Scientist: The target is a phage head-tail adaptor: MQAGLLTEIISFLRSETVRDTLGGTSEKWIEVLKKRACVRFKSGVRREVNSEILNSFSITITIRYCKDINEKMRIEYENRKYNILSINRDRKQQSTVIEAEVVNE

The starting nanobody, numbered sequentially, is: QVQLQESGGGSVQAGGSLKLSCAASGRTLSRDYMGWFRQAPGQDREFVATINPKGYTFYADSVKGRFTISRDNAKNTGYLQMNSLKPEDTAVYYCAADRVGGYYDEGDFDYWGQGTQVTVSS

The predicted pose of the binder on its target:
Amino acid sequence: MQAGLLTEIISFLRSETVRDTLGGTSEKWIEVLKKRACVRFKSGVRREVNSEILNSFSITITIRYCKDINEKMRIEYENRKYNILSINRDRKQQSTVIEAEVVNE
Amino acid sequence: QVQLQESGGGSVQAGGSLKLSCAASGRTLSRDYMGWFRQAPGQDREFVATINPKGYTFYADSVKGRFTISRDNAKNTGYLQMNSLKPEDTAVYYCAADRVGGYYDEGDFDYWGQGTQVTVSS
Repeated sequence: MQAGLLTEIISFLRSETVRDTLGGTSEKWIEVLKKRACVRFKSGVRREVNSEILNSFSITITIRYCKDINEKMRIEYENRKYNILSINRDRKQQSTVIEAEVVNE
Repeated sequence: QVQLQESGGGSVQAGGSLKLSCAASGRTLSRDYMGWFRQAPGQDREFVATINPKGYTFYADSVKGRFTISRDNAKNTGYLQMNSLKPEDTAVYYCAADRVGGYYDEGDFDYWGQGTQVTVSS
């Protein structure tokens, strides 16, 4: 993949546990990285489950070779969050290819 | 033209403190990752600290608890407060900025200062 094709910018989020003053805890997603990327959308698949229409939306993301990410992170792109399904690093091509799917929340 | 200019370096005895500044022109730091890296003679450039656009900070283990990164968006300037300095902190310190970035990866930053020398004597 040519570097000039990395025209988008994406964010990587890491979850952190946040403690309130009453001892309760919650999970907060913190942006830890922002990378230039090529984003390719896979064709959306509309599925009907229990009379609901469900958009299954996945993307393939290519960034430069990057060892600082892992599958526990999420991706934010254009106000949508994605769970990372796989990370494939290629030192020969100096690239990292990520498969991700939209977070339904 | 984008310029990043470090200042505040110098010589100090172990246990002392220094505050580095990184003034930016031609680019507004408020939307950037801003970071500090350092390089001792004969060694690779090493991550020190970053601050993201929302103000979250990240530090190398070797400086946690001693260094504080911050920025003043009104002055378009980043800072590195270095306390409890040790001889192994001796290096040229570089600031970096870009819309992309994060901890550990100097390769994401396109804009760099020229560096400021910090020398810590025992």

Colleague: The structures and binding outcomes here are all predictions, with no measurements behind them.

Scientist: What does F58Q do in the binder's CDR2?

Colleague: Computed binding goes up, making this mutant the template. Phe58 rests against target Val32, whereas Gln58 only grazes target Arg14 and Val32. Binder Tyr56 trades its hydrogen bond to target Lys28 for one to Arg14 and settles against Val32, so the gain may come through this neighbour.

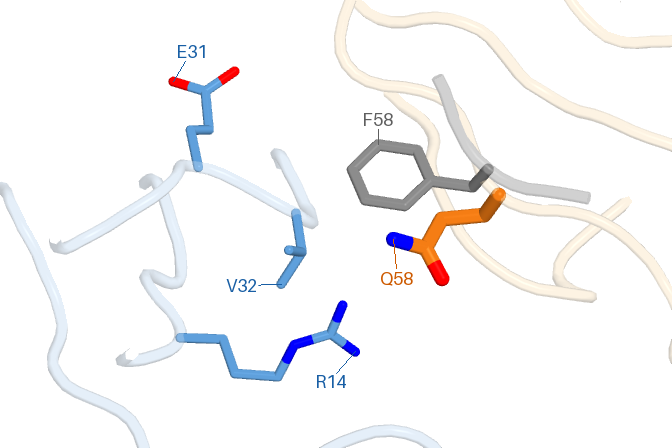
F58Q near target Arg14, Glu31 and Val32, with the old side chain gray, the new one orange and target residues blue. Only one of the repeated predictions is pictured each time, with dashes for its possible hydrogen bonds; some don't hold up in repeat predictions, and the text doesn't count them.

Scientist: And V100T/G107Y/F109Y in CDR3?

Colleague: It ranks higher and becomes the template. Thr100, branched like valine, keeps the packing against target Ile9, Lys34, Lys35 and Arg36 and adds a hydrogen bond to Arg36. Binder position 107 retains its backbone hydrogen bond to target Arg64, while 109 still makes no lasting contact. The three replacements come together, so none can take the credit.

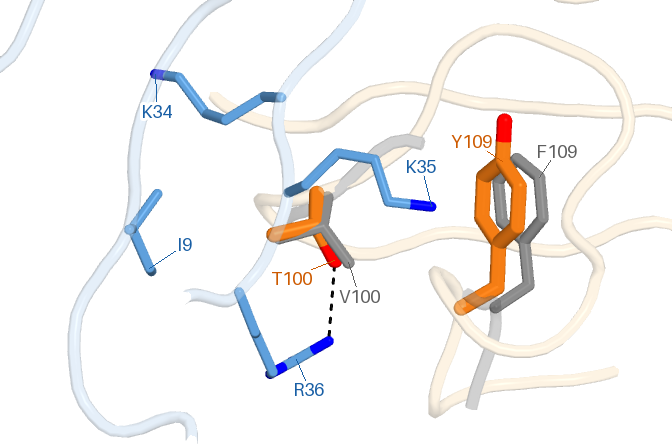
V100T/F109Y with target Ile9, Lys34, Lys35 and Arg36.

Scientist: How does K54Y fare in CDR2?

Colleague: Computed binding is about the same, so the template stays. Lys54 has no stable target partner, and tyrosine merely brushes target Glu31, apparently adding little.

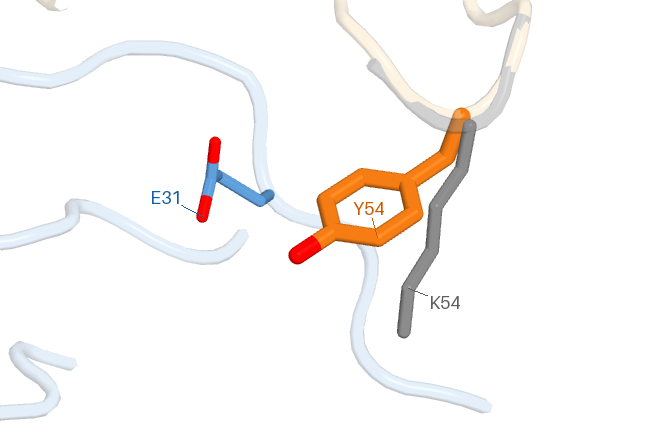
K54Y beside target Glu31.

Scientist: What about Y107F in CDR3?

Colleague: It ranks about level, and Tyr107 remains. Both residues hydrogen-bond to target Arg64 through the binder's backbone, which suggests the tyrosine hydroxyl is dispensable.

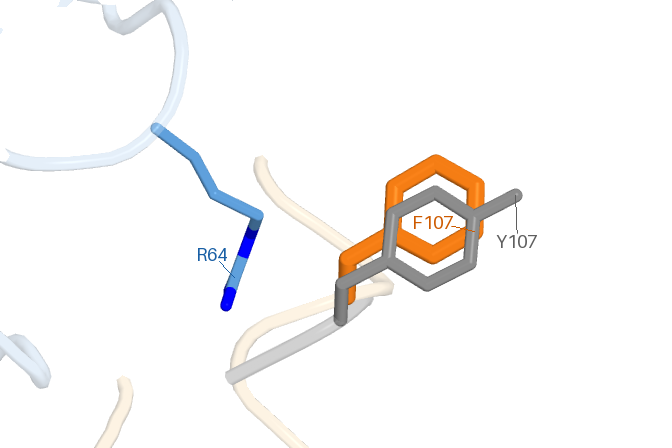
Y107F beside target Arg64.

Scientist: What happens with D105N, in the same loop?

Colleague: It is predicted to impair binding and is set aside. Asp105 forms salt bridges with target Lys35 and Arg64, while asparagine makes only glancing contact with target Lys35, Tyr65 and Asp68. The side chains are similar in size, which points to the missing negative charge.

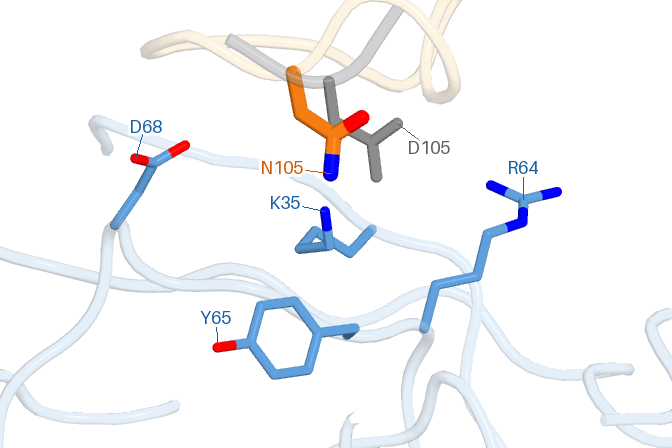
D105N among target Lys35, Arg64, Tyr65 and Asp68.

Scientist: And T100N, also in CDR3?

Colleague: Computed binding goes down sharply, so Thr100 stays. Threonine nestles against target Ile9 and Lys34 through Arg36, hydrogen-bonding to Arg36. The mutant cannot be placed reliably on the target, leaving its contacts unknown. Since valine and threonine both fit, this site may prefer a compact side chain branched close to the backbone.

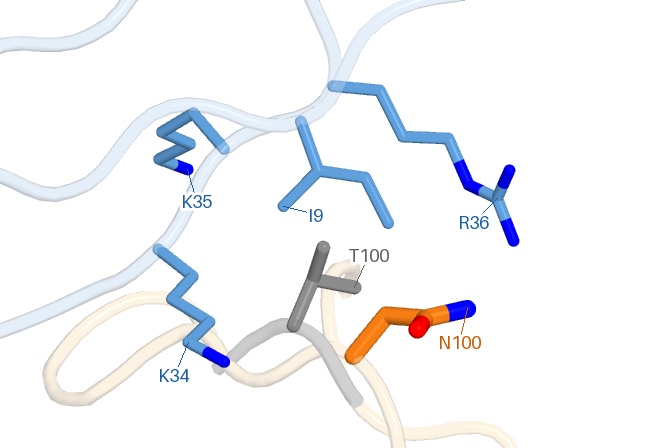
T100N with target Ile9, Lys34, Lys35 and Arg36.

Scientist: What does D108N do, further along CDR3?

Colleague: It is expected to reduce affinity, and the template holds. Asp108 lies against target Lys35 and forms salt bridges with it and Arg64; asparagine offers just a hydrogen bond to Lys35. Elsewhere, binder Asp105 loses its bridge to target Arg64, Thr100 its hydrogen bond to target Arg36, and Tyr56 its packing against target Glu16. The charge may help seat the wider interface.

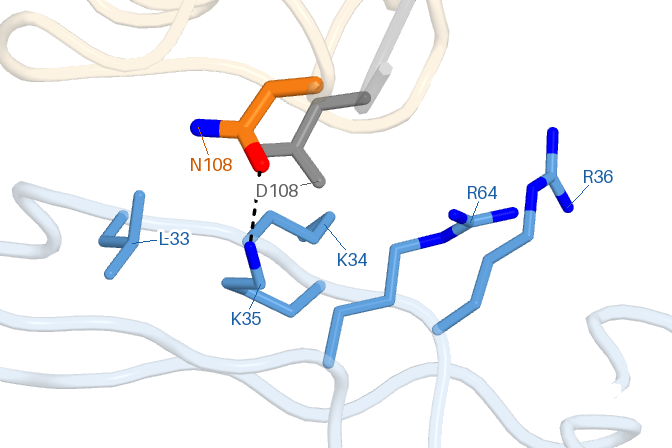
D108N with target Leu33 through Arg36, and Arg64.

Scientist: How about Y56H/G101R/D108E, across CDR2 and CDR3?

Colleague: By the model it is far less likely to bind, and it is dropped. In the template, Tyr56 hydrogen-bonds to target Arg14 and Glu16 and leans on Glu16, Ile30 and Val32. Gly101 makes a backbone-to-backbone hydrogen bond with target Lys34, and Asp108 pairs with target Lys35 and Arg64. No dependable complex emerges for the mutant. A bulky, positive arginine could suit that basic strand poorly, but the replacements' effects cannot be separated.

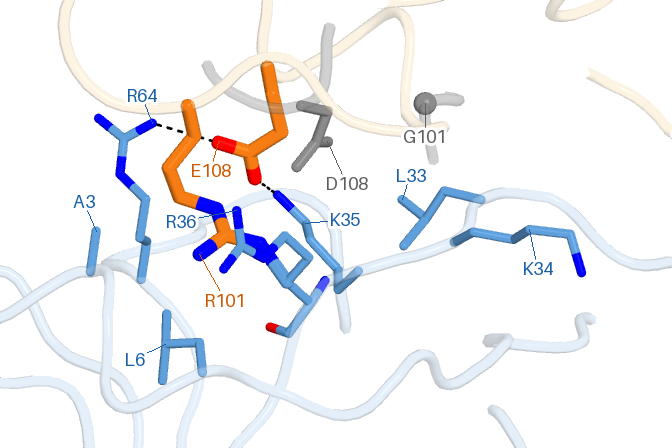
G101R/D108E with target residues including Lys34, Lys35, Arg36 and Arg64.

Scientist: And G101I alone?

Colleague: It ranks far lower, so glycine stays. The model finds no convincing arrangement with the target. With no side chain, Gly101 probably lets CDR3 approach closely enough to bond with the backbone of target Lys34, or permits a bend that isoleucine resists.

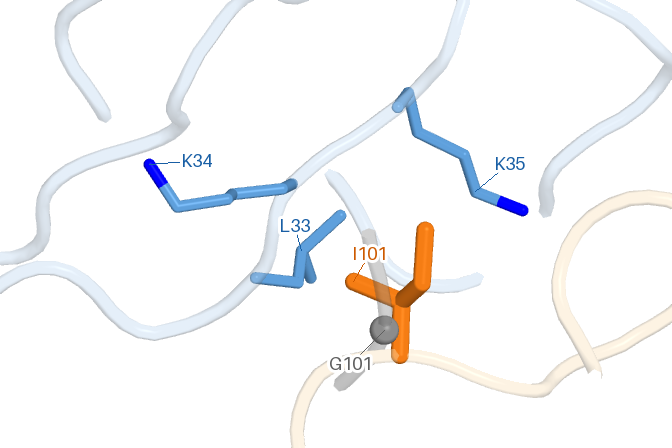
G101I beside target Leu33, Lys34 and Lys35.

Scientist: What comes of Y33L/Y56H/T100Q, one replacement in each CDR?

Colleague: Computed binding goes down steeply, and none is kept. Binder Tyr33 normally lies along target Glu31 through Lys34, hydrogen-bonding to Glu31 and the Leu33 backbone. Leucine has neither its ring nor its hydroxyl. However, the well-connected Tyr56 and Thr100 change too, and the mutant's placement is uncertain, so the cause is unresolved.

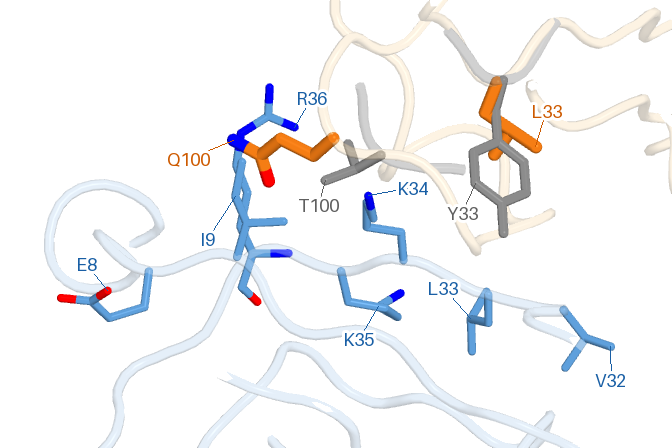
Y33L/T100Q laid onto the earlier design's pose, with target residues including Ile9 and Val32 through Arg36.

Scientist: What about Y103P in CDR3?

Colleague: It is predicted to improve binding greatly and becomes the template. Tyr103 hydrogen-bonds to target Arg14 and rests against Asp68, whereas proline only skims target Val32, Leu33 and Asp68. Binder Thr100 also loses its hydrogen bond to target Arg36. These contacts do not explain the gain. Proline restricts the backbone and might hold the loop in a favourable shape.

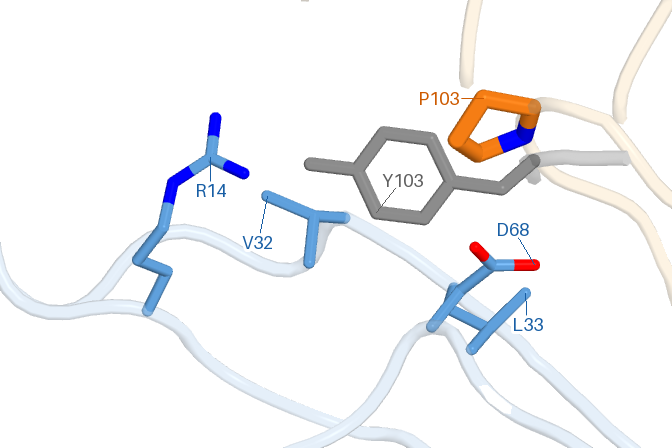
Y103P among target Arg14, Val32, Leu33 and Asp68.

Scientist: How does R99L fare in that loop?

Colleague: Expected affinity is essentially unchanged, and Arg99 stays. Either side chain sits against target Ile9, suggesting that a hydrocarbon surface serves here with or without a charge.

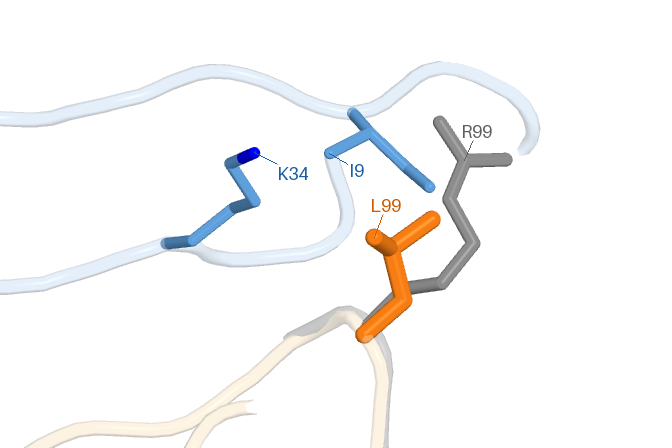
R99L near target Ile9 and Lys34.

Scientist: And Q58F/R99E/P103Y?

Colleague: This mutant ranks much lower and is not carried forward. Gln58 in the template touches target Val32 and hydrogen-bonds to its backbone; phenylalanine keeps only the packing. Glu99 still meets target Ile9, and Tyr103 presses against target Val32 and Asp68. Binder Tyr56 gives up its hydrogen bonds to target Arg14 and Glu16 and its Val32 contact, bonding to Lys28 instead, while binder Tyr33 gains a bond to the backbone of target Glu31. Undoing two favourable replacements plausibly explains the drop, though Glu99 may contribute.

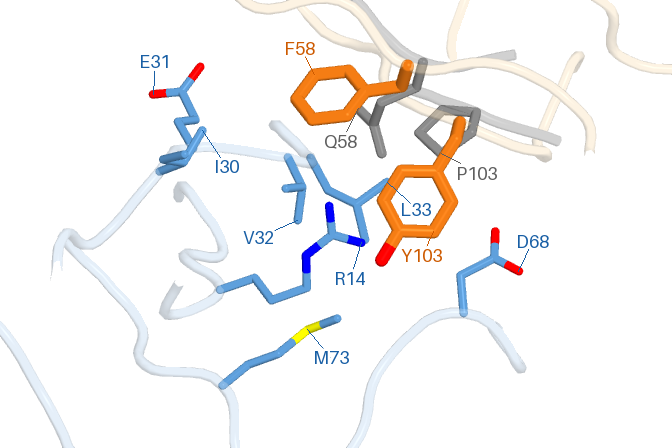
Q58F/P103Y with target residues including Arg14, Val32 and Asp68.

Scientist: What does Y33K/G101A/D108E do?

Colleague: It is expected to reduce affinity severely, so the template stands. There is no trustworthy bound structure to inspect. Lysine removes the binder's ring from target Glu31 through Lys34, alanine adds bulk beside target Lys34, and glutamate lengthens the acid facing target Lys35 and Arg64. Any of these could matter.

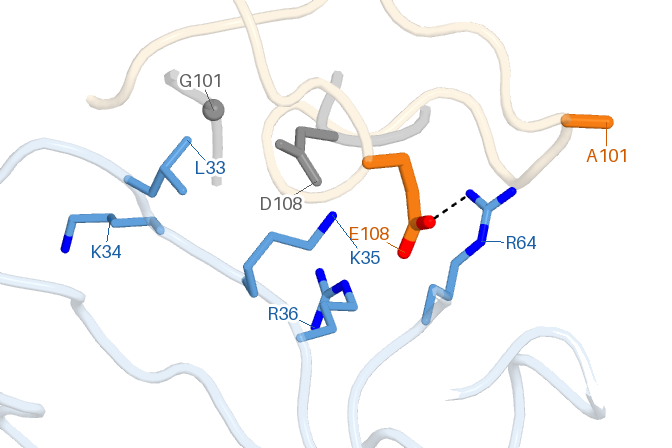
G101A/D108E with target Leu33 through Arg36, and Arg64.

Scientist: And G101N/P103N/D108E, all in CDR3?

Colleague: The model makes it much less likely to bind, and it is discarded. Its position on the target is unresolved. Losing Gly101 at target Lys34 could be enough, judging from G101I, but Pro103 goes too. D108E is not tested alone, so its own effect is unknown.

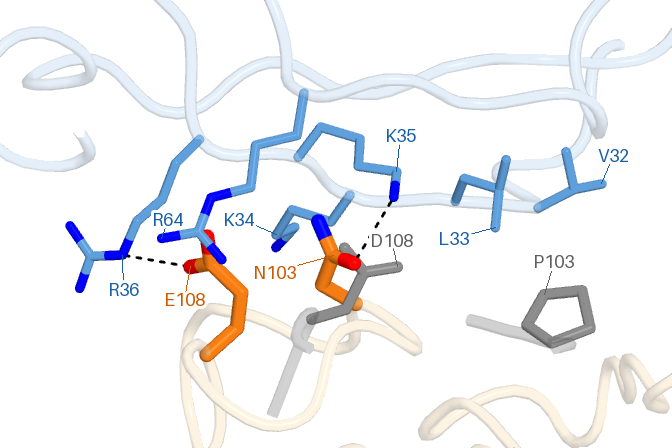
P103N/D108E with target Val32 through Arg36, and Arg64.

Scientist: What does K54Y do on the current template?

Colleague: Computed binding again holds steady, and Lys54 stays. As before, lysine has no persistent contact and tyrosine just reaches target Glu31.

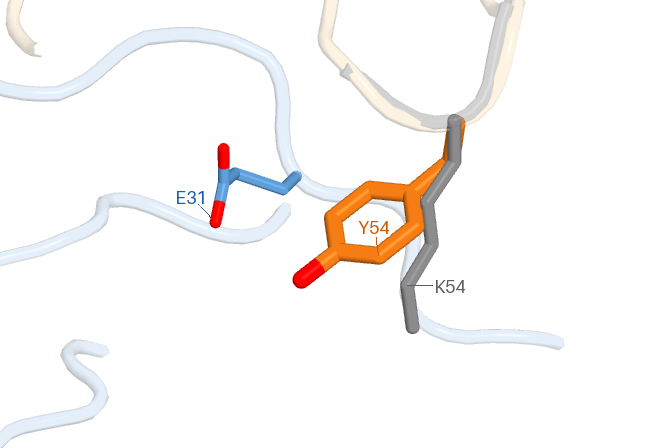
K54Y next to target Glu31.

Scientist: Which design is best overall?

Colleague: The one carrying F58Q/V100T/Y103P/G107Y/F109Y, which ranks far higher than the start and has a confidently predicted interface: QVQLQESGGGSVQAGGSLKLSCAASGRTLSRDYMGWFRQAPGQDREFVATINPKGYTQYADSVKGRFTISRDNAKNTGYLQMNSLKPEDTAVYYCAADRTGGPYDEYDYDYWGQGTQVTVSS

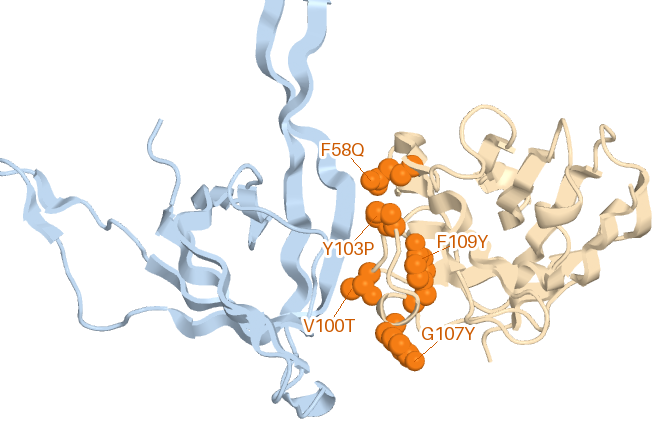
The final complex, with the target pale blue, the binder pale orange and side chains that differ from the start as orange spheres.

Scientist: So what does this target want from a binder?

Colleague: The predictions favour a close fit along the target strand from Ile30 to Arg36. Binder Tyr33 and Tyr56 supply rings that both pack and hydrogen-bond, while the amides Asn52 and Gln58 bond to the strand's backbone. In CDR3, the preference is for a compact, branched residue at 100, glycine at 101 and proline at 103.

Acidic side chains suit the target's basic patch: binder Asp105 and Asp108 pair with target Lys35 and Arg64, and binder Asp98 and Asp110 with target Arg36. Binder positions 54, 99 and 107 tolerate the single replacements tried. The predictions argue against neutralising 105 or 108, placing asparagine at 100, adding bulk at 101 or restoring tyrosine at 103.